The target, a PqqD family protein from Streptomycetaceae: MLTVAPGVHHAHVGGQTAILNVGTGRWVMLDPAASRIWQAIVLRGGVEGLAEEIAIPSGADTAAVHRAIGAAVNGMVDRGLLTDPGALRVRRPWRRKGGGR

The starting antibody Fv: VH: EVQLVQSGAEVKKPGESLKISCKGSGYNFSRFWVGWVRQMPGKGLEWMGIINPNNGYTRYSPSFQGQVTISADKSISTAYLQWSSLKASDTAMYYCARRDYFSYTLDFWGQGTLVTVSS VL: DIVMTQSPDSLAVSLGERATINCKSSQSLLTSNPRNQYLAWYQQKPGQPPKLLIYWGHYRASGVPDRFSGSGSGTDFTLTISSLQAEDVAVYYCQQVRRYTATFGQGTKVEIK

Folding the sequences together gives this model.
């Protein structure tokens, strides 16, 4: 499951997404298309069906939109904005006295 | 251009150990899962397992759990498949492949490593 | 685990004729969007690694000719080659792609009759 990478913060601003990487000090404003992909991942848990949601109203070629979404998703991972650790996202029970975080 | 380059063919005897490698380039290696697939001579594809090179988390097929070790060294962009004691039945072609985050498929494959184990 | 079963194990088809390969999963492969399935198809020619043909049950991967099509839903899936060409002689595999588990069908060999 893709999640926001450690040290990466995001906010919804004016219908778009601002992303800050605290580790690098870099930020980016996602354009509306990229923001929609980001929001589908972060808020909806994936991009299944997103190509059709974009392509049908706009009359765009669904196959081309699929390729664009695929490139964007893999690019966000490649740039370290999203991650899939594979480890269980288990809430860590408190096991240390006085703050083990 | 994404590439996965595997180590060369191996000829081994039963009981010997072996570690074969898969080196990725053209992308941030540690950020993509690497899967391993076995193909015995004349047989089909068998999913062996997968690793996240960044944190070392692995998931094995039940048929391969305890039979092989999947590991990675992200500092050299390399994943490994390892046996502590080879059997003749380990004779096969072994592929590594990168998992795509959009389609969940194996989108880039190594060229394969042929392992032959015979007395 | 999800078991993937293909049929037939092999088939021979005349050039230009339709080839049909079936794949059945032991569990539903529906995603949250019922149009899309956790199912892929691969082609493997002798001496080569597998090549992705179809993802999410019915979308062709980049560069795959339109004579290849995927269909089916839930547990029953079909790969169709509408007009078999000489270069389509290969073994074809279905694969389920739910999360990190990625089991393959046993394969279907396609030959020219």
């Amino acid at each position: 499951m893709l999640t926001v990478a450690p040290g990466v913060h995001h906010a919804h601003v004016g219908g778009q997404t601002a992303i800050l990487n605290v580790g690098t000090g870099r930020w980016v404003m996602l354009d509306p298309a990229a923001s929609r992909i980001w929001q589908a991942i972060v808020l909806r848990g994936g991009v299944e069906g997103l190509a059709e949601e974009i392509a049908i109203p706009s009359g765009a070629d669904t196959a081309a939109v699929h390729r664009a979404i695929g490139a964007a998703v893999n690019g966000m991972v490649d740039r370290g904005l999203l991650t899939d650790p594979g480890a269980l996202r288990v809430r860590r029970p408190w096991r240390r006295k006085g703050g083990g975080r | 251009e994404v590439q996965l380059v595997q180590s060369g063919a191996e000829v081994k005897k039963p009981g010997e150990s072996l570690k074969i490698s898969c080196k990725g380039s053209g992308y941030n290696f540690s950020r993509f899962w690497v899967g391993w697939v076995r193909q015995m001579p004349g047989k089909g594809l068998e999913w062996m397992g997968i690793i996240n090179p960044n944190n070392g988390y692995t998931r094995y097929s039940p048929s391969f759990q305890g039979q092989v070790t999947i590991s990675a060294d992200k500092s050299i962009s390399t994943a490994y498949l390892q046996w502590s004691s080879l059997k003749a039945s380990d004779t096969a072609m072994y592929y590594c492949a990168r998992r795509d985050y959009f389609s969940y498929t194996l989108d880039f494959w190594g060229q394969g490593t042929l392992v032959t184990v015979s007395s | 685990d999800i078991v993937m079963t293909q049929s037939p194990d092999s088939l021979a088809v005349s050039l230009g004729e339709r080839a049909t390969i079936n794949c059945k999963s032991s569990q539903s492969l529906l995603t949250s969007n019922p149009r899309n399935q956790y199912l892929a198809w691969y082609q493997q020619k002798p001496g080569q690694p597998p090549k992705l043909l179809i993802y999410w049950g019915h979308y062709r991967a980049s560069g795959v000719p339109d004579r290849f099509s995927g269909s089916g839903s839930g547990t029953d899936f079909t790969l169709t080659i509408s007009s078999l060409q000489a270069e389509d002689v290969a073994v074809y595999y279905c694969q389920q792609v739910r999360r990190y588990t990625a089991t393959f069908g046993q394969g279907t060999k396609v030959e020219i009759k």

The site ran from the target's acidic Glu48 and Glu52, along a helix bearing His66, Asn74 and Asp78, to the stretch around Asp84. Numbering is sequential within each chain; binder residues are marked VH or VL, and unmarked residues belong to the target. All structures and outcomes were computed predictions, untested by experiment. The starting design served as the first reference.

The first mutant combined VH Asn55Ile, VH Tyr101Phe and VL Tyr55Lys. The original residues had touched, respectively, the Pro85 backbone; Leu2, Asn74, Val77 and Asp84; and His66. Predicted association was strongly disfavored relative to the reference. No reliable binding arrangement emerged, so contacts could not explain the loss.

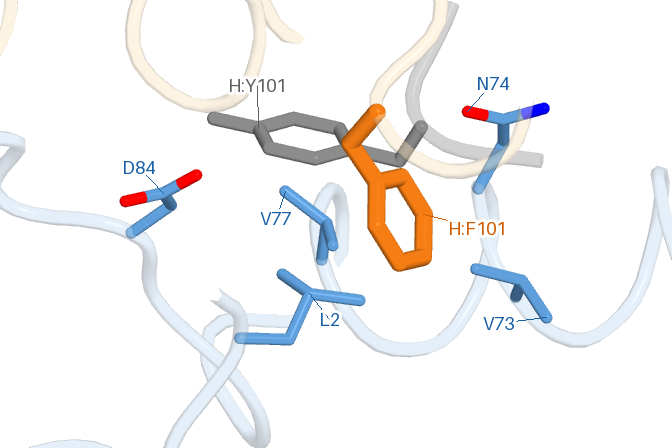
VH Tyr101Phe overlaid on the reference pose, with the old side chain gray, the new one orange, and target Leu2, Asn74, Val77 and Asp84 blue. Throughout, dashed lines are the polar contacts of just the one model drawn; the text follows the consensus of the predictions, so the two can differ.

VH Asn55Tyr and VL Tyr55Phe altered the same partners of Pro85 and His66, while VH Phe102Lys replaced a ring lying against Val47, His66, Ile69 and Gly70. The set was predicted to disfavor complex formation greatly. Its placement was uncertain, but burying a charge in a largely nonpolar patch was one plausible cause.

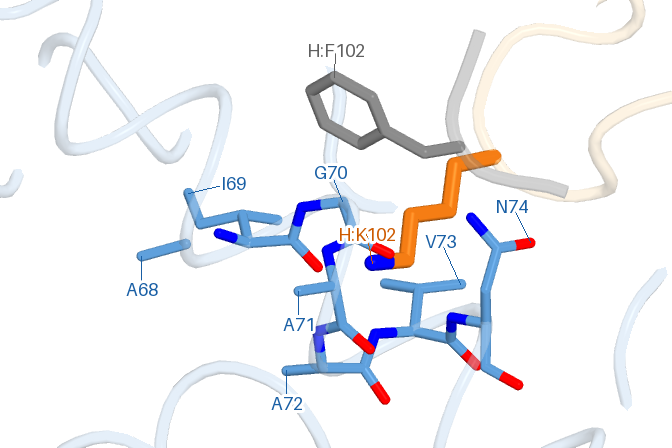
VH Phe102Lys overlaid on the reference pose, near Ile69, Gly70 and Val73.

Next came VH Phe32Trp, VH Tyr57Asn and VH Asp107Ala. The phenylalanine had rested on Asn74, Val77 and Asp78, and the tyrosine on Gly86 and Ala87; the aspartate had no lasting target contact. The predicted outcome was a gain of affinity, and this mutant became the reference. Tryptophan kept the packing and added a hydrogen bond to Asp78, while asparagine bonded to the Pro85 backbone. Either could have helped, but no replacement was tested alone.

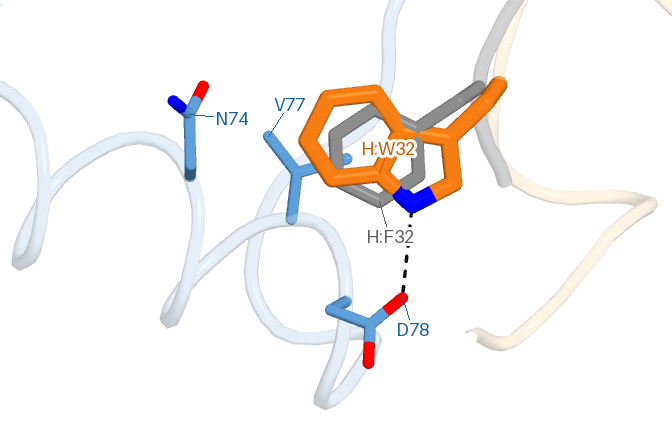
VH Phe32Trp beside Asn74, Val77 and Asp78.

VL Asn33Tyr changed a CDR-L1 residue that had touched only Gly49. The modelled interface strengthened, and the replacement was carried forward. Tyrosine spread across Glu48, Gly49 and Glu52, suggesting that its ring covered surface beyond the reach of asparagine.

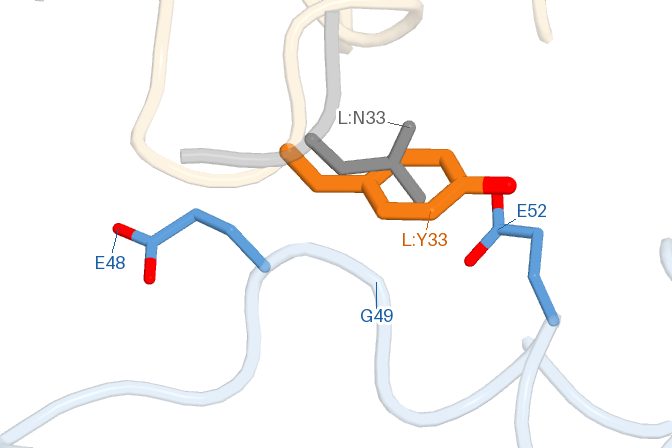
VL Asn33Tyr beside Glu48, Gly49 and Glu52.

VH Arg59Lys and VL Ser32Gly replaced an arginine grazing Gly86 and Ala87 and a serine grazing Glu48. Predicted binding remained comparable, and the reference stood. Lysine bonded to the Gly86 backbone, whereas glycine made no persistent contact. These peripheral changes apparently summed to little.

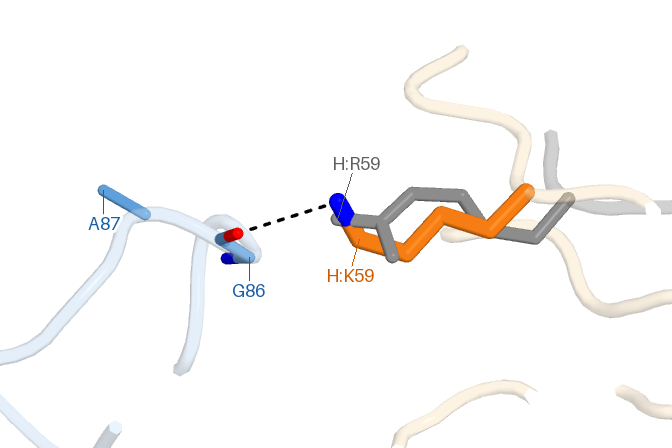
VH Arg59Lys near Gly86 and Ala87.

VH Asn52Tyr removed a CDR-H2 side chain bonded to the Asp84 backbone, and VL Tyr55Asn a framework ring that both packed against and bonded to His66. Computed association was favored, making this mutant the reference. The new tyrosine lay against Ala87, the new asparagine kept a bond to His66, and VH Trp33 switched from the backbone of Asp84 to its side chain. A better fit around Asp84 and Ala87 may have contributed, although the two replacements were not separated.

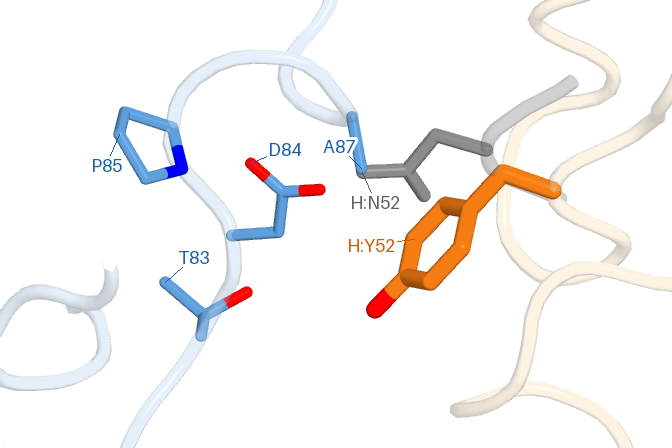
VH Asn52Tyr near Asp84, Pro85 and Ala87.

VH Asn57Ile removed an amide bonded to the backbones of Gly86 and Ala87. It likely left complex formation unaffected and was not kept. Isoleucine lay along Ala87, Leu88 and Arg89, so packing seemed to compensate for the lost hydrogen bonds.

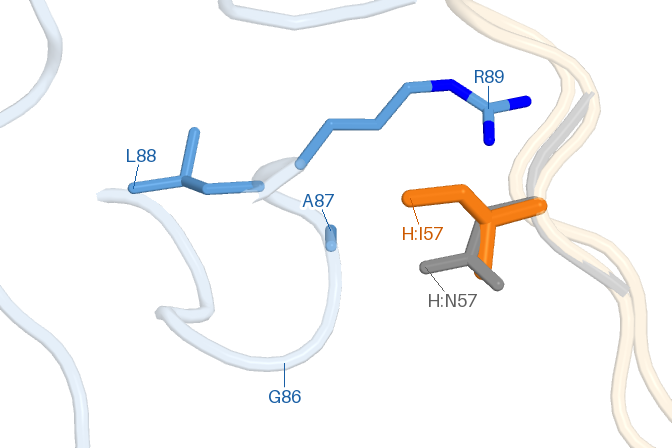
VH Asn57Ile beside Gly86 through Arg89.

VL Asn36Leu was paired with VL Tyr59Ser. The asparagine had bonded to Glu52 and the Glu48 backbone; the tyrosine had bonded to Glu52 and covered Thr62, Ala63 and His66. The prediction was a loss of affinity, and the pair was dropped. Leucine merely touched Glu48, and serine reached only His66. Losing both bonds to Glu52, along with the ring's coverage, probably outweighed a new bond to His66.

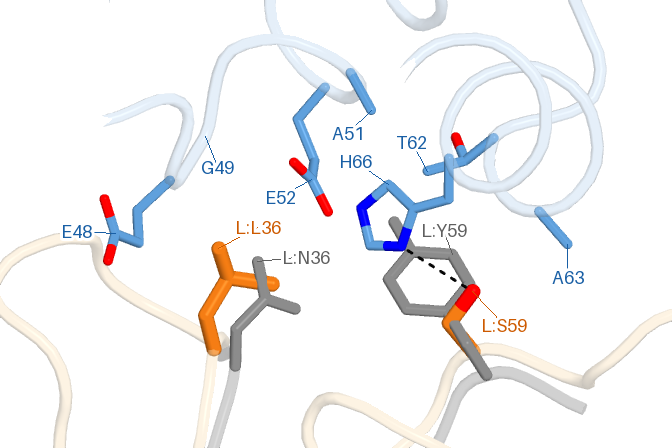
VL Tyr59Ser and VL Asn36Leu near Glu48, Glu52 and His66.

VH Phe102Asn replaced the CDR-H3 ring seated among Val47, His66, Ile69, Gly70 and Val73, and VL Thr31Tyr a residue touching Glu48. The modelled interface weakened, so the reference stayed. Of that patch, asparagine retained only Gly70, though its backbone bonded to Asn74, and tyrosine found no stable partner. Lost hydrophobic packing was a likely contributor.

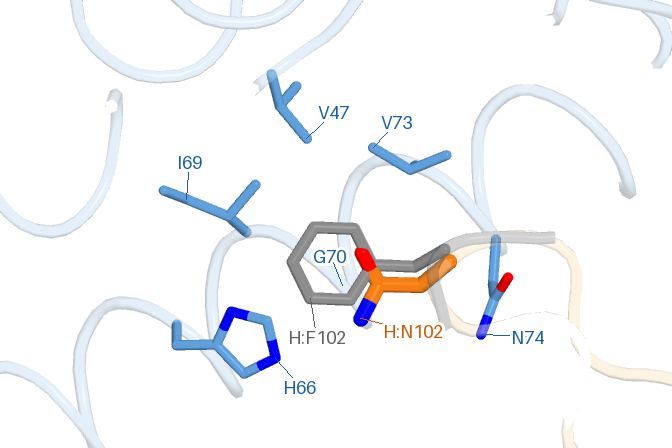
VH Phe102Asn among Val47, His66, Ile69, Gly70 and Val73.

VH Asn57Val again removed the amide bonded to Gly86 and Ala87. Expected binding remained comparable, and asparagine was retained. Valine touched only Arg89, suggesting that this position tolerated different chemistries.

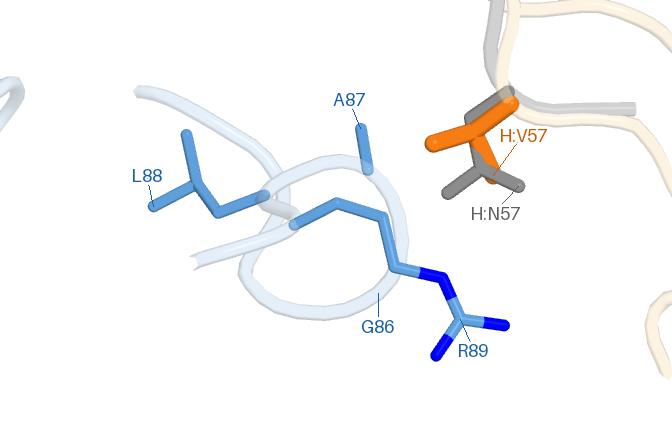
VH Asn57Val beside Gly86 through Arg89.

Another mutant carried VH Asp100Leu, VH Tyr101Met and VL Tyr100Lys. Both VH residues had bonded to Asn74, the tyrosine through its backbone while also touching Leu2, Val77 and Asp84; VL Tyr100 had bonded to Asp84. Predicted association was strongly disfavored, and the set was discarded. The Fv shifted, leucine and lysine made no lasting contacts, and methionine met Leu2, Val73 and Val77. Several contacts with Asp78 also vanished, suggesting that the original polar network had helped orient the binder.

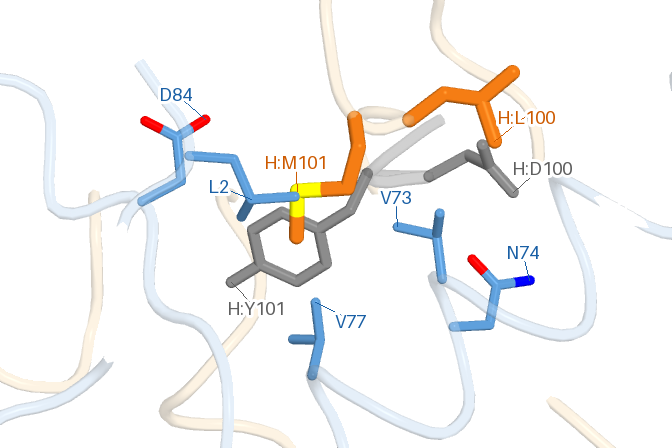
VH Tyr101Met and VH Asp100Leu near Leu2, Asn74, Val77 and Asp84.

VH Asn55Tyr and VL Tyr100Arg replaced an asparagine engaging Ala87 and Arg89 and the tyrosine bonded to Asp84. They likely left complex formation unchanged and were not adopted. The new tyrosine rested on Ala87 and Leu88, while arginine formed a salt bridge with Asp84, apparently an even exchange overall.

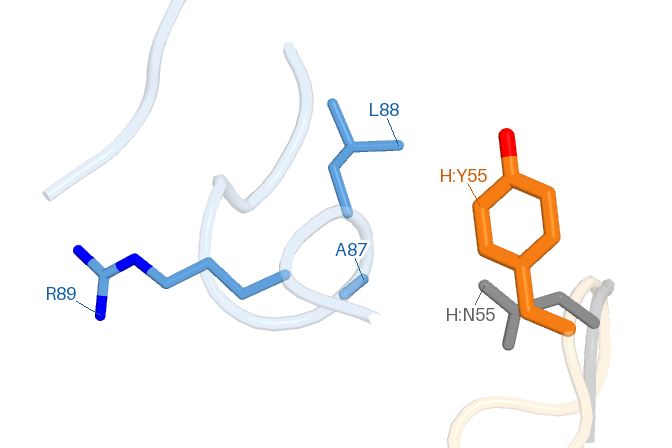
VH Asn55Tyr beside Ala87, Leu88 and Arg89.

VH Tyr27Ile, VH Tyr101Phe and VL Tyr59Trp replaced three tyrosines. The first had brushed Asp78; the second had met Leu2, Asn74, Val77 and Asp84; the third had bonded to Glu52 and covered Thr62, Ala63 and His66. The computed outcome was a loss of affinity, leaving the reference in place. Isoleucine made no stable contact, and both new rings preserved their packing. However, neither VL Trp59 nor VL Asn36 now bonded to Glu52, a possible source of the decline.

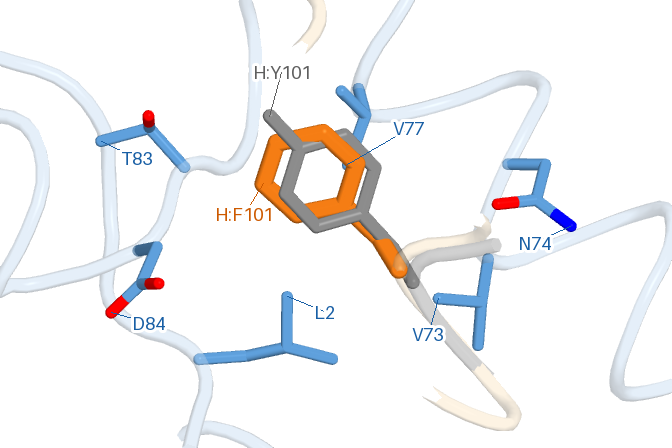
VH Tyr101Phe near Leu2, Val77, Thr83 and Asp84.

VH Arg31Glu changed a residue that lay against Asp78 and Gly80 and bonded to the Asp78 backbone; VL Thr31Asn changed one touching Glu48. The modelled interface weakened greatly, and neither was kept. Asparagine still touched Glu48, but glutamate only grazed Val77, and hydrogen bonds elsewhere to Asp78, Asp84 and Ala87 disappeared. Repulsion between the new carboxylate and Asp78 was a reasonable explanation.

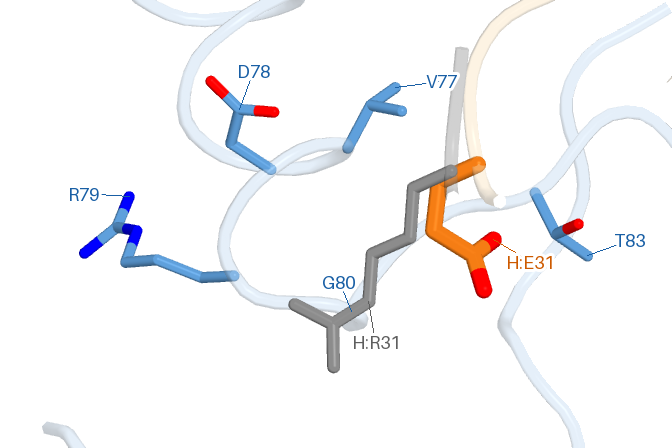
VH Arg31Glu near Val77, Asp78 and Gly80.

VH Phe102Tyr added a hydroxyl to the ring contacting Val47, His66, Ile69, Gly70 and Val73. Predicted binding remained comparable, and phenylalanine stayed. Tyrosine preserved the packing and bonded to His66, a gain perhaps offset by losses elsewhere, including the bond from VL Asn55 to that histidine.

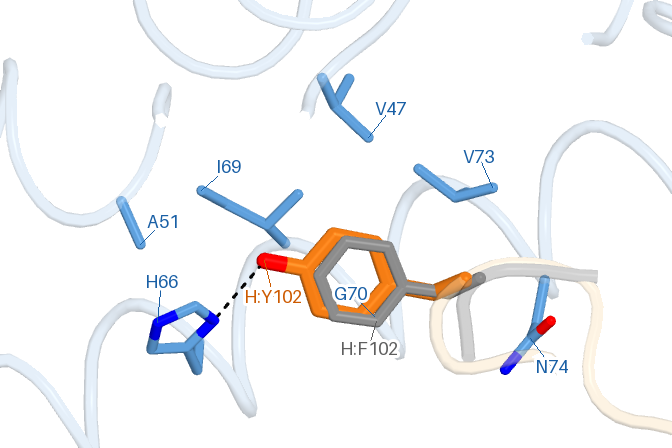
VH Phe102Tyr among Val47, His66, Ile69, Gly70 and Val73.

The best design carried Phe32Trp, Asn52Tyr, Tyr57Asn and Asp107Ala in VH, with Asn33Tyr and Tyr55Asn in VL. It was predicted to bind far better than the start.

Its sequences: VH: EVQLVQSGAEVKKPGESLKISCKGSGYNFSRWWVGWVRQMPGKGLEWMGIIYPNNGNTRYSPSFQGQVTISADKSISTAYLQWSSLKASDTAMYYCARRDYFSYTLAFWGQGTLVTVSS VL: DIVMTQSPDSLAVSLGERATINCKSSQSLLTSYPRNQYLAWYQQKPGQPPKLLINWGHYRASGVPDRFSGSGSGTDFTLTISSLQAEDVAVYYCQQVRRYTATFGQGTKVEIK

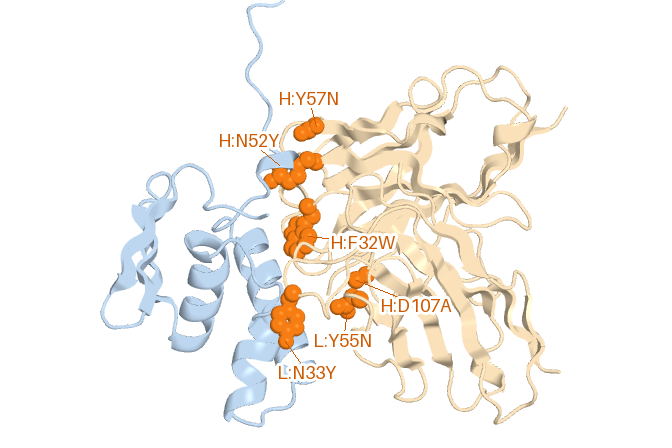
The final complex, with the target pale blue, the binder pale orange and side chains differing from the start as orange spheres.

Overall, the predictions favored aromatic packing surrounded by hydrogen bonds. Phenylalanine or tyrosine at VH 102 suited the patch around Ile69, and VH Tyr101 covered Leu2 and Val77 while VH Asp100 held Asn74. VL Tyr33, lying over Glu48, Gly49 and Glu52, gave the only gain traced to a single replacement; VH Trp32 and VH Tyr52 were favored within combinations.

The preferred designs also supplied partners for the target's acidic residues: VH Arg31 and VH Trp32 for Asp78, VL Asn36 and VL Tyr59 for Glu52, and VH Trp33 with tyrosine or arginine at VL 100 for Asp84. VH 57 accepted asparagine, isoleucine or valine alike. On the evidence of combined replacements, the predictions argued against an acid at VH 31, a charged or small polar residue at VH 102, and giving up the hydrogen bonds to Glu52 or Asn74.